Shaping a nanobody against a Clostridium botulinum protein

Our target was a CXXX repeat peptide modification system protein from Clostridium botulinum, or possibly one domain of it. The site lay along an acidic helix, with aromatic and aliphatic side chains among its charges, and ran into the following loop. All structures and binding effects here came from computation, and experiments might tell a different story.

The target sequence was: MEVENLDNLIITESERNKLEEIIEKIASLKNIYNMVKDNSSAIEFNINIESLENEIKEEQASYNEWWDDIYIKYNLDINEKYILMFEECTLKKQKCS

The starting nanobody was: QVQLVESGGGLVQAGGSLRLSCAASGISISTYLLAWYRQDPGKQRALVARISSSGLTDYDDSVKGRFTISRDNAKNTVHLQMNSLKPEDTAVYYCNALHRGLGLDYWGQGTQVTVSS

Numbering ran sequentially along each chain, without an antibody scheme. At the start, the nanobody's CDR2 serines, Ser52, Ser53 and Ser54, hydrogen-bonded to the target's acidic pair Glu65 and Asp69, while binder Arg50, Leu56 and Asp58 gathered around target Ile72. In CDR3, Arg100 formed a salt bridge with target Asp68.

The first trial put histidine in place of Ser53 and tryptophan in place of Leu56. The predicted effect was strongly negative relative to the parent, meaning the best design so far. Ser53 had hydrogen-bonded to target Glu65, and Leu56 had rested against target Asp69 and Ile72. The variant could not be placed reliably, so crowding by the larger rings was only a possible explanation.

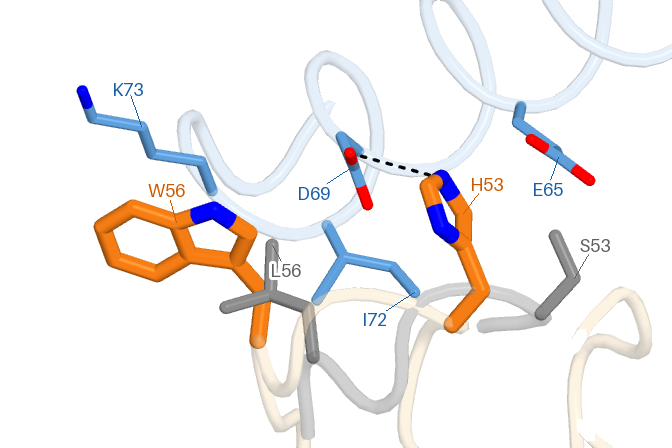
Histidine at 53 and tryptophan at 56 near target Glu65, Asp69 and Ile72, with old side chains gray, new ones orange and target residues blue. Dashes in these pictures mark polar contacts in a single prediction; the discussion ignores those that don't recur across predictions.

Next came asparagine in place of Leu33, in CDR1, and glutamine in place of Arg50. The modelled interaction got much weaker. Leu33 had grazed target Asp68, Ile72 and Ile78, and Arg50 had leaned on Ile72. With no dependable structure for the variant, this trial could not tell the two substitutions apart.

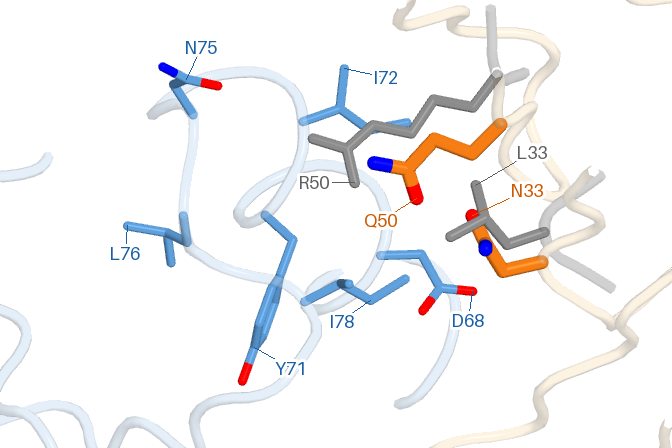
Asparagine at 33 and glutamine at 50, with target Asp68, Ile72 and Ile78.

The third trial used isoleucine in place of Thr57, in CDR2, and valine in place of Leu98, in CDR3. This was predicted to impair binding severely. Thr57 had only brushed target Ile72, whereas Leu98 had packed against target Ile78. The shorter valine may have fallen short of that partner, though the variant's position was too uncertain to say.

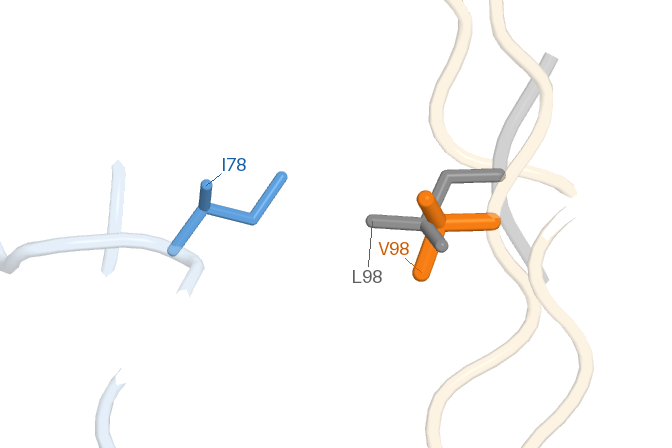
Valine in place of Leu98, with target Ile78.

With tryptophan in place of Leu33 and phenylalanine in place of Leu98, the predicted effect was again very negative. Both leucines had lain near target Ile78, and no convincing complex emerged after the change. Perhaps two aromatic rings were too much for that space.

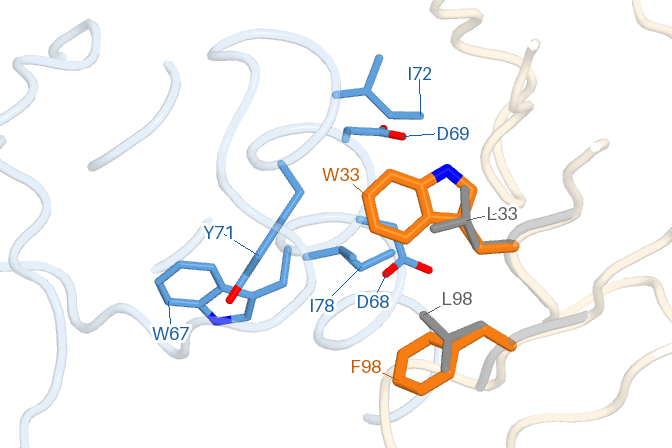
Tryptophan at 33 and phenylalanine at 98, overlaid on the parent's pose, with target Asp68, Tyr71 and Ile78.

The fifth trial put serine in place of Thr57 and leucine in place of Gly101, in CDR3. The modelled interaction got stronger, and this design became the parent. Position 57 still only skimmed target Ile72. Leu101 kept glycine's backbone hydrogen bond to target Asn64 and added packing against target Gln60, Tyr63 and Asn64. Covering that surface with a nonpolar side chain was the likely benefit, although neither substitution was tested alone.

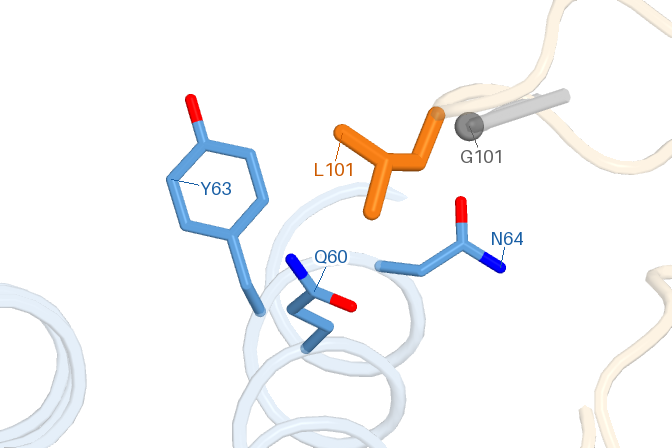
Leucine in place of Gly101, with target Gln60, Tyr63 and Asn64.

The sixth trial combined glutamine in place of Arg50, arginine in place of Asp58 and lysine in place of Arg100. Together they were predicted to improve binding, and all were carried forward. Asp58 had simply rested on target Ile72. Arg58 did that too, while hydrogen-bonding to target Asn75 and the backbones of Tyr71 and Leu76. Its long reach and multiple hydrogen-bond donors plausibly suited the end of a helix, where backbone carbonyls are often exposed.

There were trades as well. Gln50 gave up Arg50's bond to the target Tyr71 backbone and most of its contact with Ile72. Lys100 stayed against target Tyr71 and bonded to the Ile78 backbone, but lost arginine's contacts with Asn64, Trp67 and Asp68. Elsewhere, binder Leu33 settled onto target Ile78, and binder Ser54 lost its backbone bond to target Glu65.

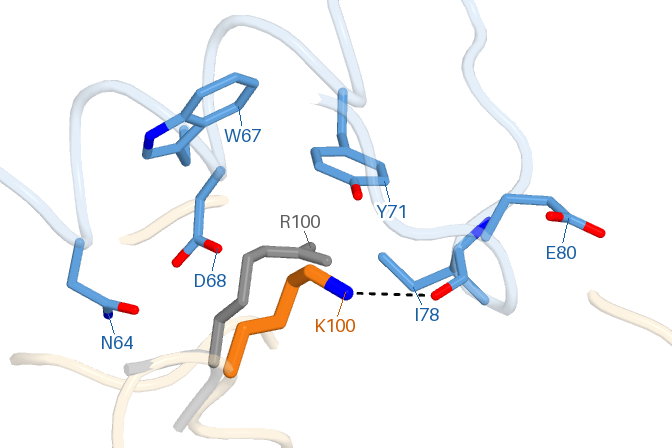
Lysine in place of Arg100, with target Asn64, Trp67, Asp68, Tyr71 and Ile78.

Then came tyrosine in place of His99, in CDR3, and arginine in place of Lys100. The predicted effect was positive, giving us a new parent. Tyr99 lay against target Asn64, as histidine had. Arg100 stayed on target Tyr71 and exchanged lysine's Ile78 bond for the Asp68 salt bridge and a backbone bond to Asn64. Binder Ser54 regained its backbone bond, while binder Leu33 eased off target Ile78. Arginine pairs well with a carboxylate, which may explain the gain, but tyrosine could have shared in it.

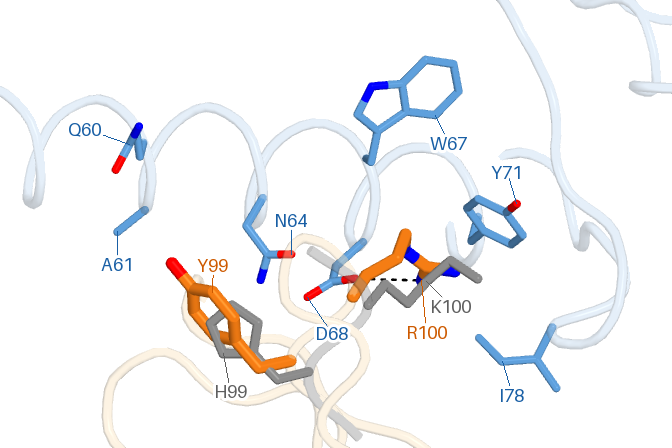
Tyrosine at 99 and arginine at 100, with target Asn64, Asp68 and Tyr71.

In the eighth trial, arginine in place of Ser57 and lysine in place of Tyr99 made the modelled interaction weaker, so the parent stayed. Position 57 remained at the fringe of target Ile72, and Lys99 largely lost tyrosine's contact with target Asn64. Binder Arg100 swapped its salt bridge for a bond to the target Ile78 backbone, and binder Ser54 lost its backbone bond to target Glu65. Adding positive charge was apparently not enough, even opposite an acidic helix.

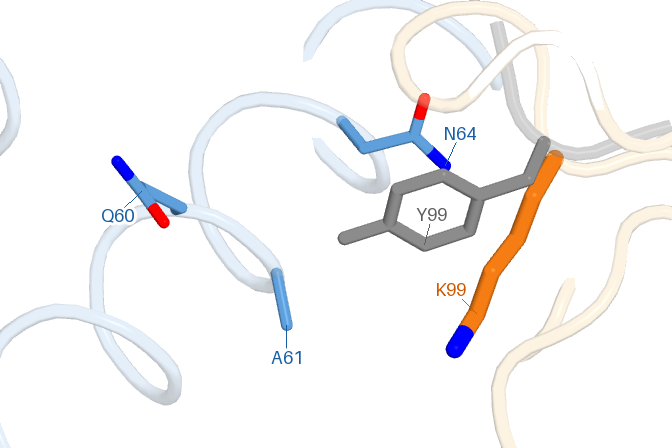
Lysine in place of Tyr99, with target Gln60, Ala61 and Asn64.

Histidine in place of Leu33, together with tyrosine in place of Gln50, was predicted to impair binding greatly. In the parent, Leu33 sat against target Asp68, and Gln50 lightly touched target Ile72 and Ile78. The rings may have fitted poorly there, but there was no trustworthy arrangement to inspect.

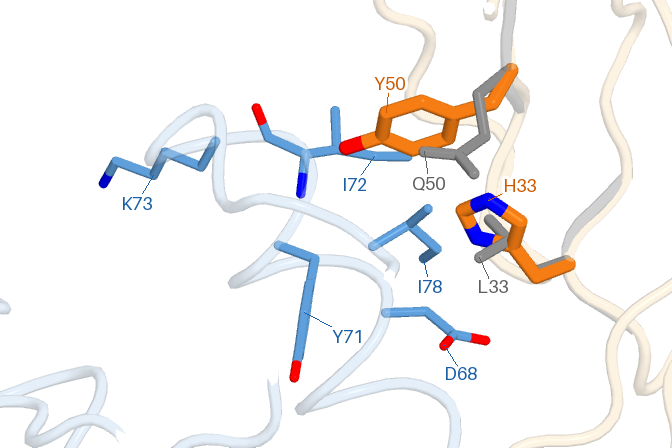
Histidine at 33 and tyrosine at 50, overlaid on the parent's pose, with target Asp68, Ile72 and Ile78.

The tenth trial put aspartate in place of Ser52 and histidine in place of Tyr99. The modelled interaction got far weaker, with no clear docking position. Ser52 had hydrogen-bonded to target Asp69, so aspartate would have set one negative charge against another. That made it the likelier culprit, since His99 had packed against target Asn64 in earlier parents, much as tyrosine did.

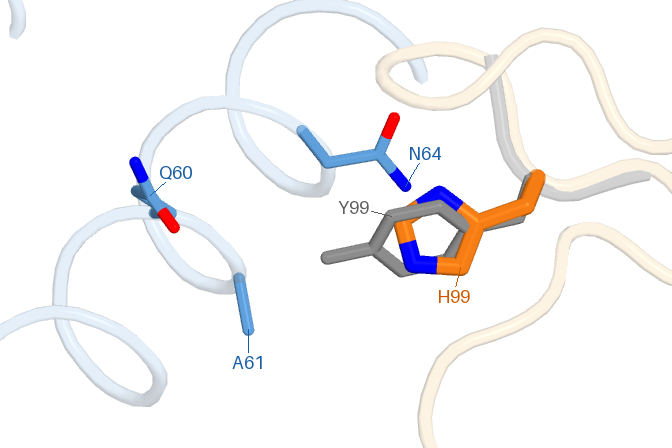
Histidine in place of Tyr99, overlaid on the parent's pose, with target Gln60, Ala61 and Asn64.

For threonine in place of Ser53 and lysine in place of Arg58, the predicted effect was sharply negative. Thr53 kept the hydrogen bond to target Glu65 and packed against it, while binder Ser54 stopped packing there. Lys58 still bonded to target Asn75 but lost the Ile72 packing and the bonds to the Tyr71 and Leu76 backbones. Because lysine preserved the charge, this suggested that arginine's shape and hydrogen bonding mattered.

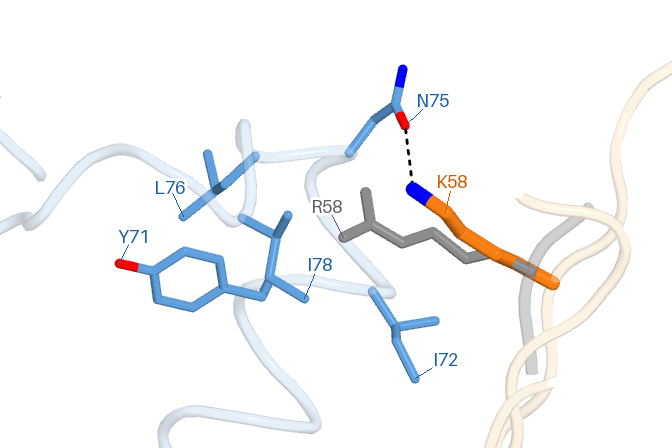
Lysine in place of Arg58, with target Tyr71, Ile72, Asn75 and Leu76.

The twelfth trial paired threonine in place of Ser53 with isoleucine in place of Arg58. It was predicted to impair binding heavily, and it yielded no reliable complex. An isoleucine side chain could not have supplied arginine's hydrogen bonds at the end of the target helix. Still, this trial and the previous one shared Thr53, so a cost beside target Glu65 remained possible.

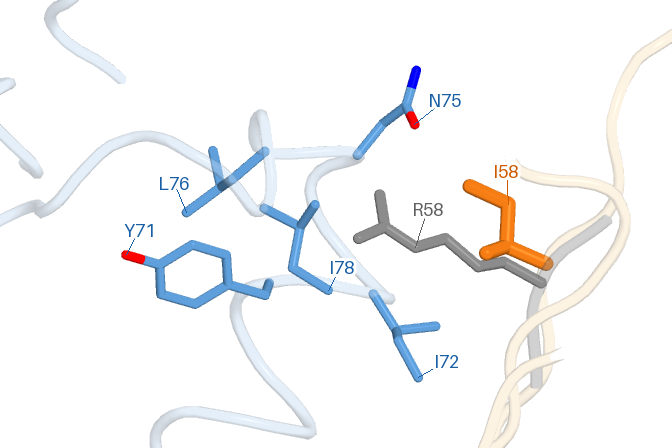
Isoleucine in place of Arg58, with target Tyr71, Ile72, Asn75 and Leu76.

With leucine in place of both Arg58 and Tyr99, the modelled interaction became much weaker. Leu58 made only glancing contact with target Ile72 and Asn75, without arginine's hydrogen bonds, and Leu99 scarcely reached target Asn64. Hydrophobic character alone seemed unable to preserve even the packing.

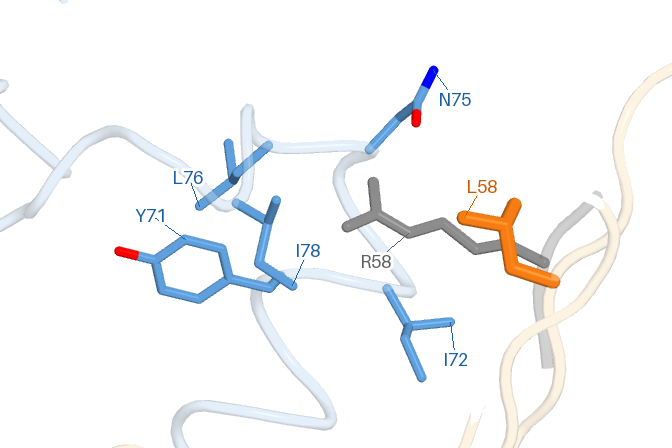
Leucine in place of Arg58, with target Tyr71, Ile72, Asn75 and Leu76.

The fourteenth trial brought asparagine in place of Arg58 and serine in place of Tyr99. Its predicted effect was negative. Asn58 lost arginine's bonds but packed against target Ile72 and bonded to its backbone, and binder Gln50 also closed onto Ile72. Ser99 hardly met target Asn64, and binder Leu101 lost its packing on target Tyr63. A short polar side chain at 58 may thus have done part of arginine's job.

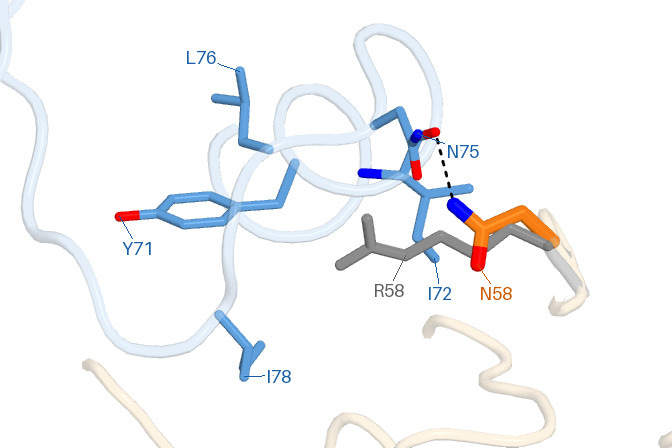
Asparagine in place of Arg58, with target Tyr71, Ile72, Asn75 and Leu76.

Aspartate in place of both Thr31, in CDR1, and Ser52 was predicted to impair binding by a wide margin. In the parent, Thr31 just brushed target Ala61 and Asn64, while Ser52 bonded to target Asp69. The variant's placement was unresolved, but repulsion from the acidic helix would fit both trials containing Asp52.

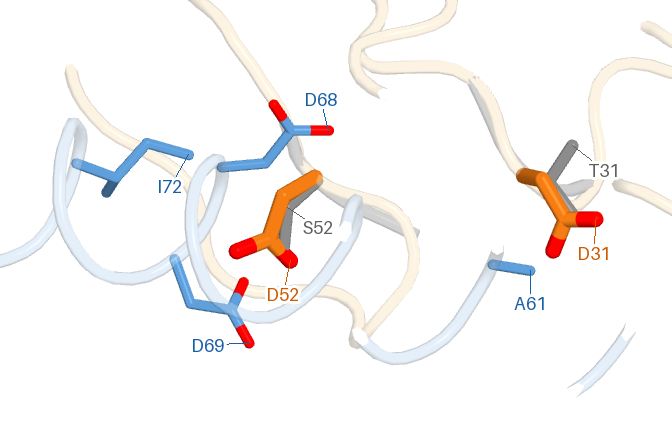
Aspartates at 31 and 52, overlaid on the parent's pose, with target Ala61, Asp68 and Asp69.

The sixteenth trial put phenylalanine in place of Leu33, histidine in place of Arg58 and leucine in place of Tyr99. The modelled interaction got far weaker. The original residues had engaged target Asp68, the end of the helix and Asn64, respectively. Without a credible structure for the variant, the loss could not be assigned to any one substitution.

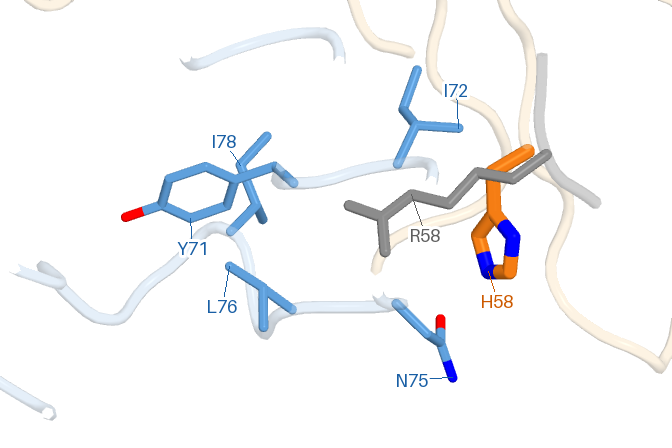
Histidine in place of Arg58, with target Tyr71, Ile72, Asn75 and Leu76.

The best design overall was therefore the one from the seventh trial, which differed from the start by carrying Gln50, Ser57, Arg58, Tyr99 and Leu101. Its interface was modelled with confidence, and its predicted binding was far better than the starting nanobody's.

Its sequence was: QVQLVESGGGLVQAGGSLRLSCAASGISISTYLLAWYRQDPGKQRALVAQISSSGLSRYDDSVKGRFTISRDNAKNTVHLQMNSLKPEDTAVYYCNALYRLLGLDYWGQGTQVTVSS

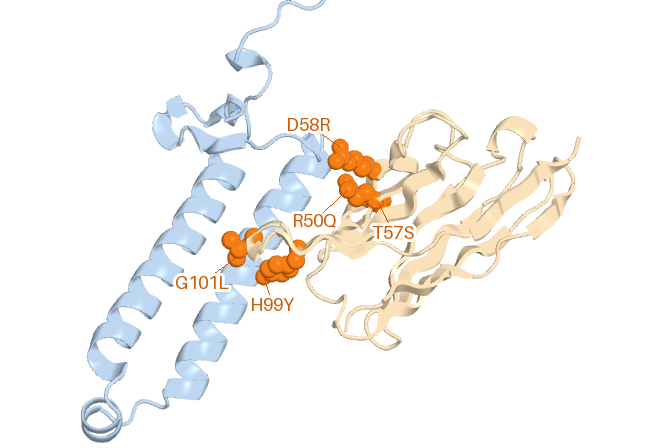
The whole final complex, with the target pale blue, the binder pale orange and side chains that differ from the start as orange spheres.

So what did this target want from a binder? In CDR2, the predictions favored small hydroxyl side chains at 52 to 54 for target Glu65 and Asp69, leucine at 56 over Asp69 and Ile72, and arginine at 58 to hydrogen-bond where helix turned into loop. In CDR3, they favored an aromatic ring at 99 against target Asn64, arginine at 100 for Asp68 and Tyr71, and leucine at 101 across Gln60, Tyr63 and Asn64.

They disfavored designs with aspartate at binder position 52, bulky rings at 53 and 56, replacements for Leu33 or Leu98, or shorter substitutes for Arg58. Since substitutions always came in groups, each of these preferences remained an inference. Taken together, the predictions favored snug packing and well-placed hydrogen-bond donors over charge or bulk alone.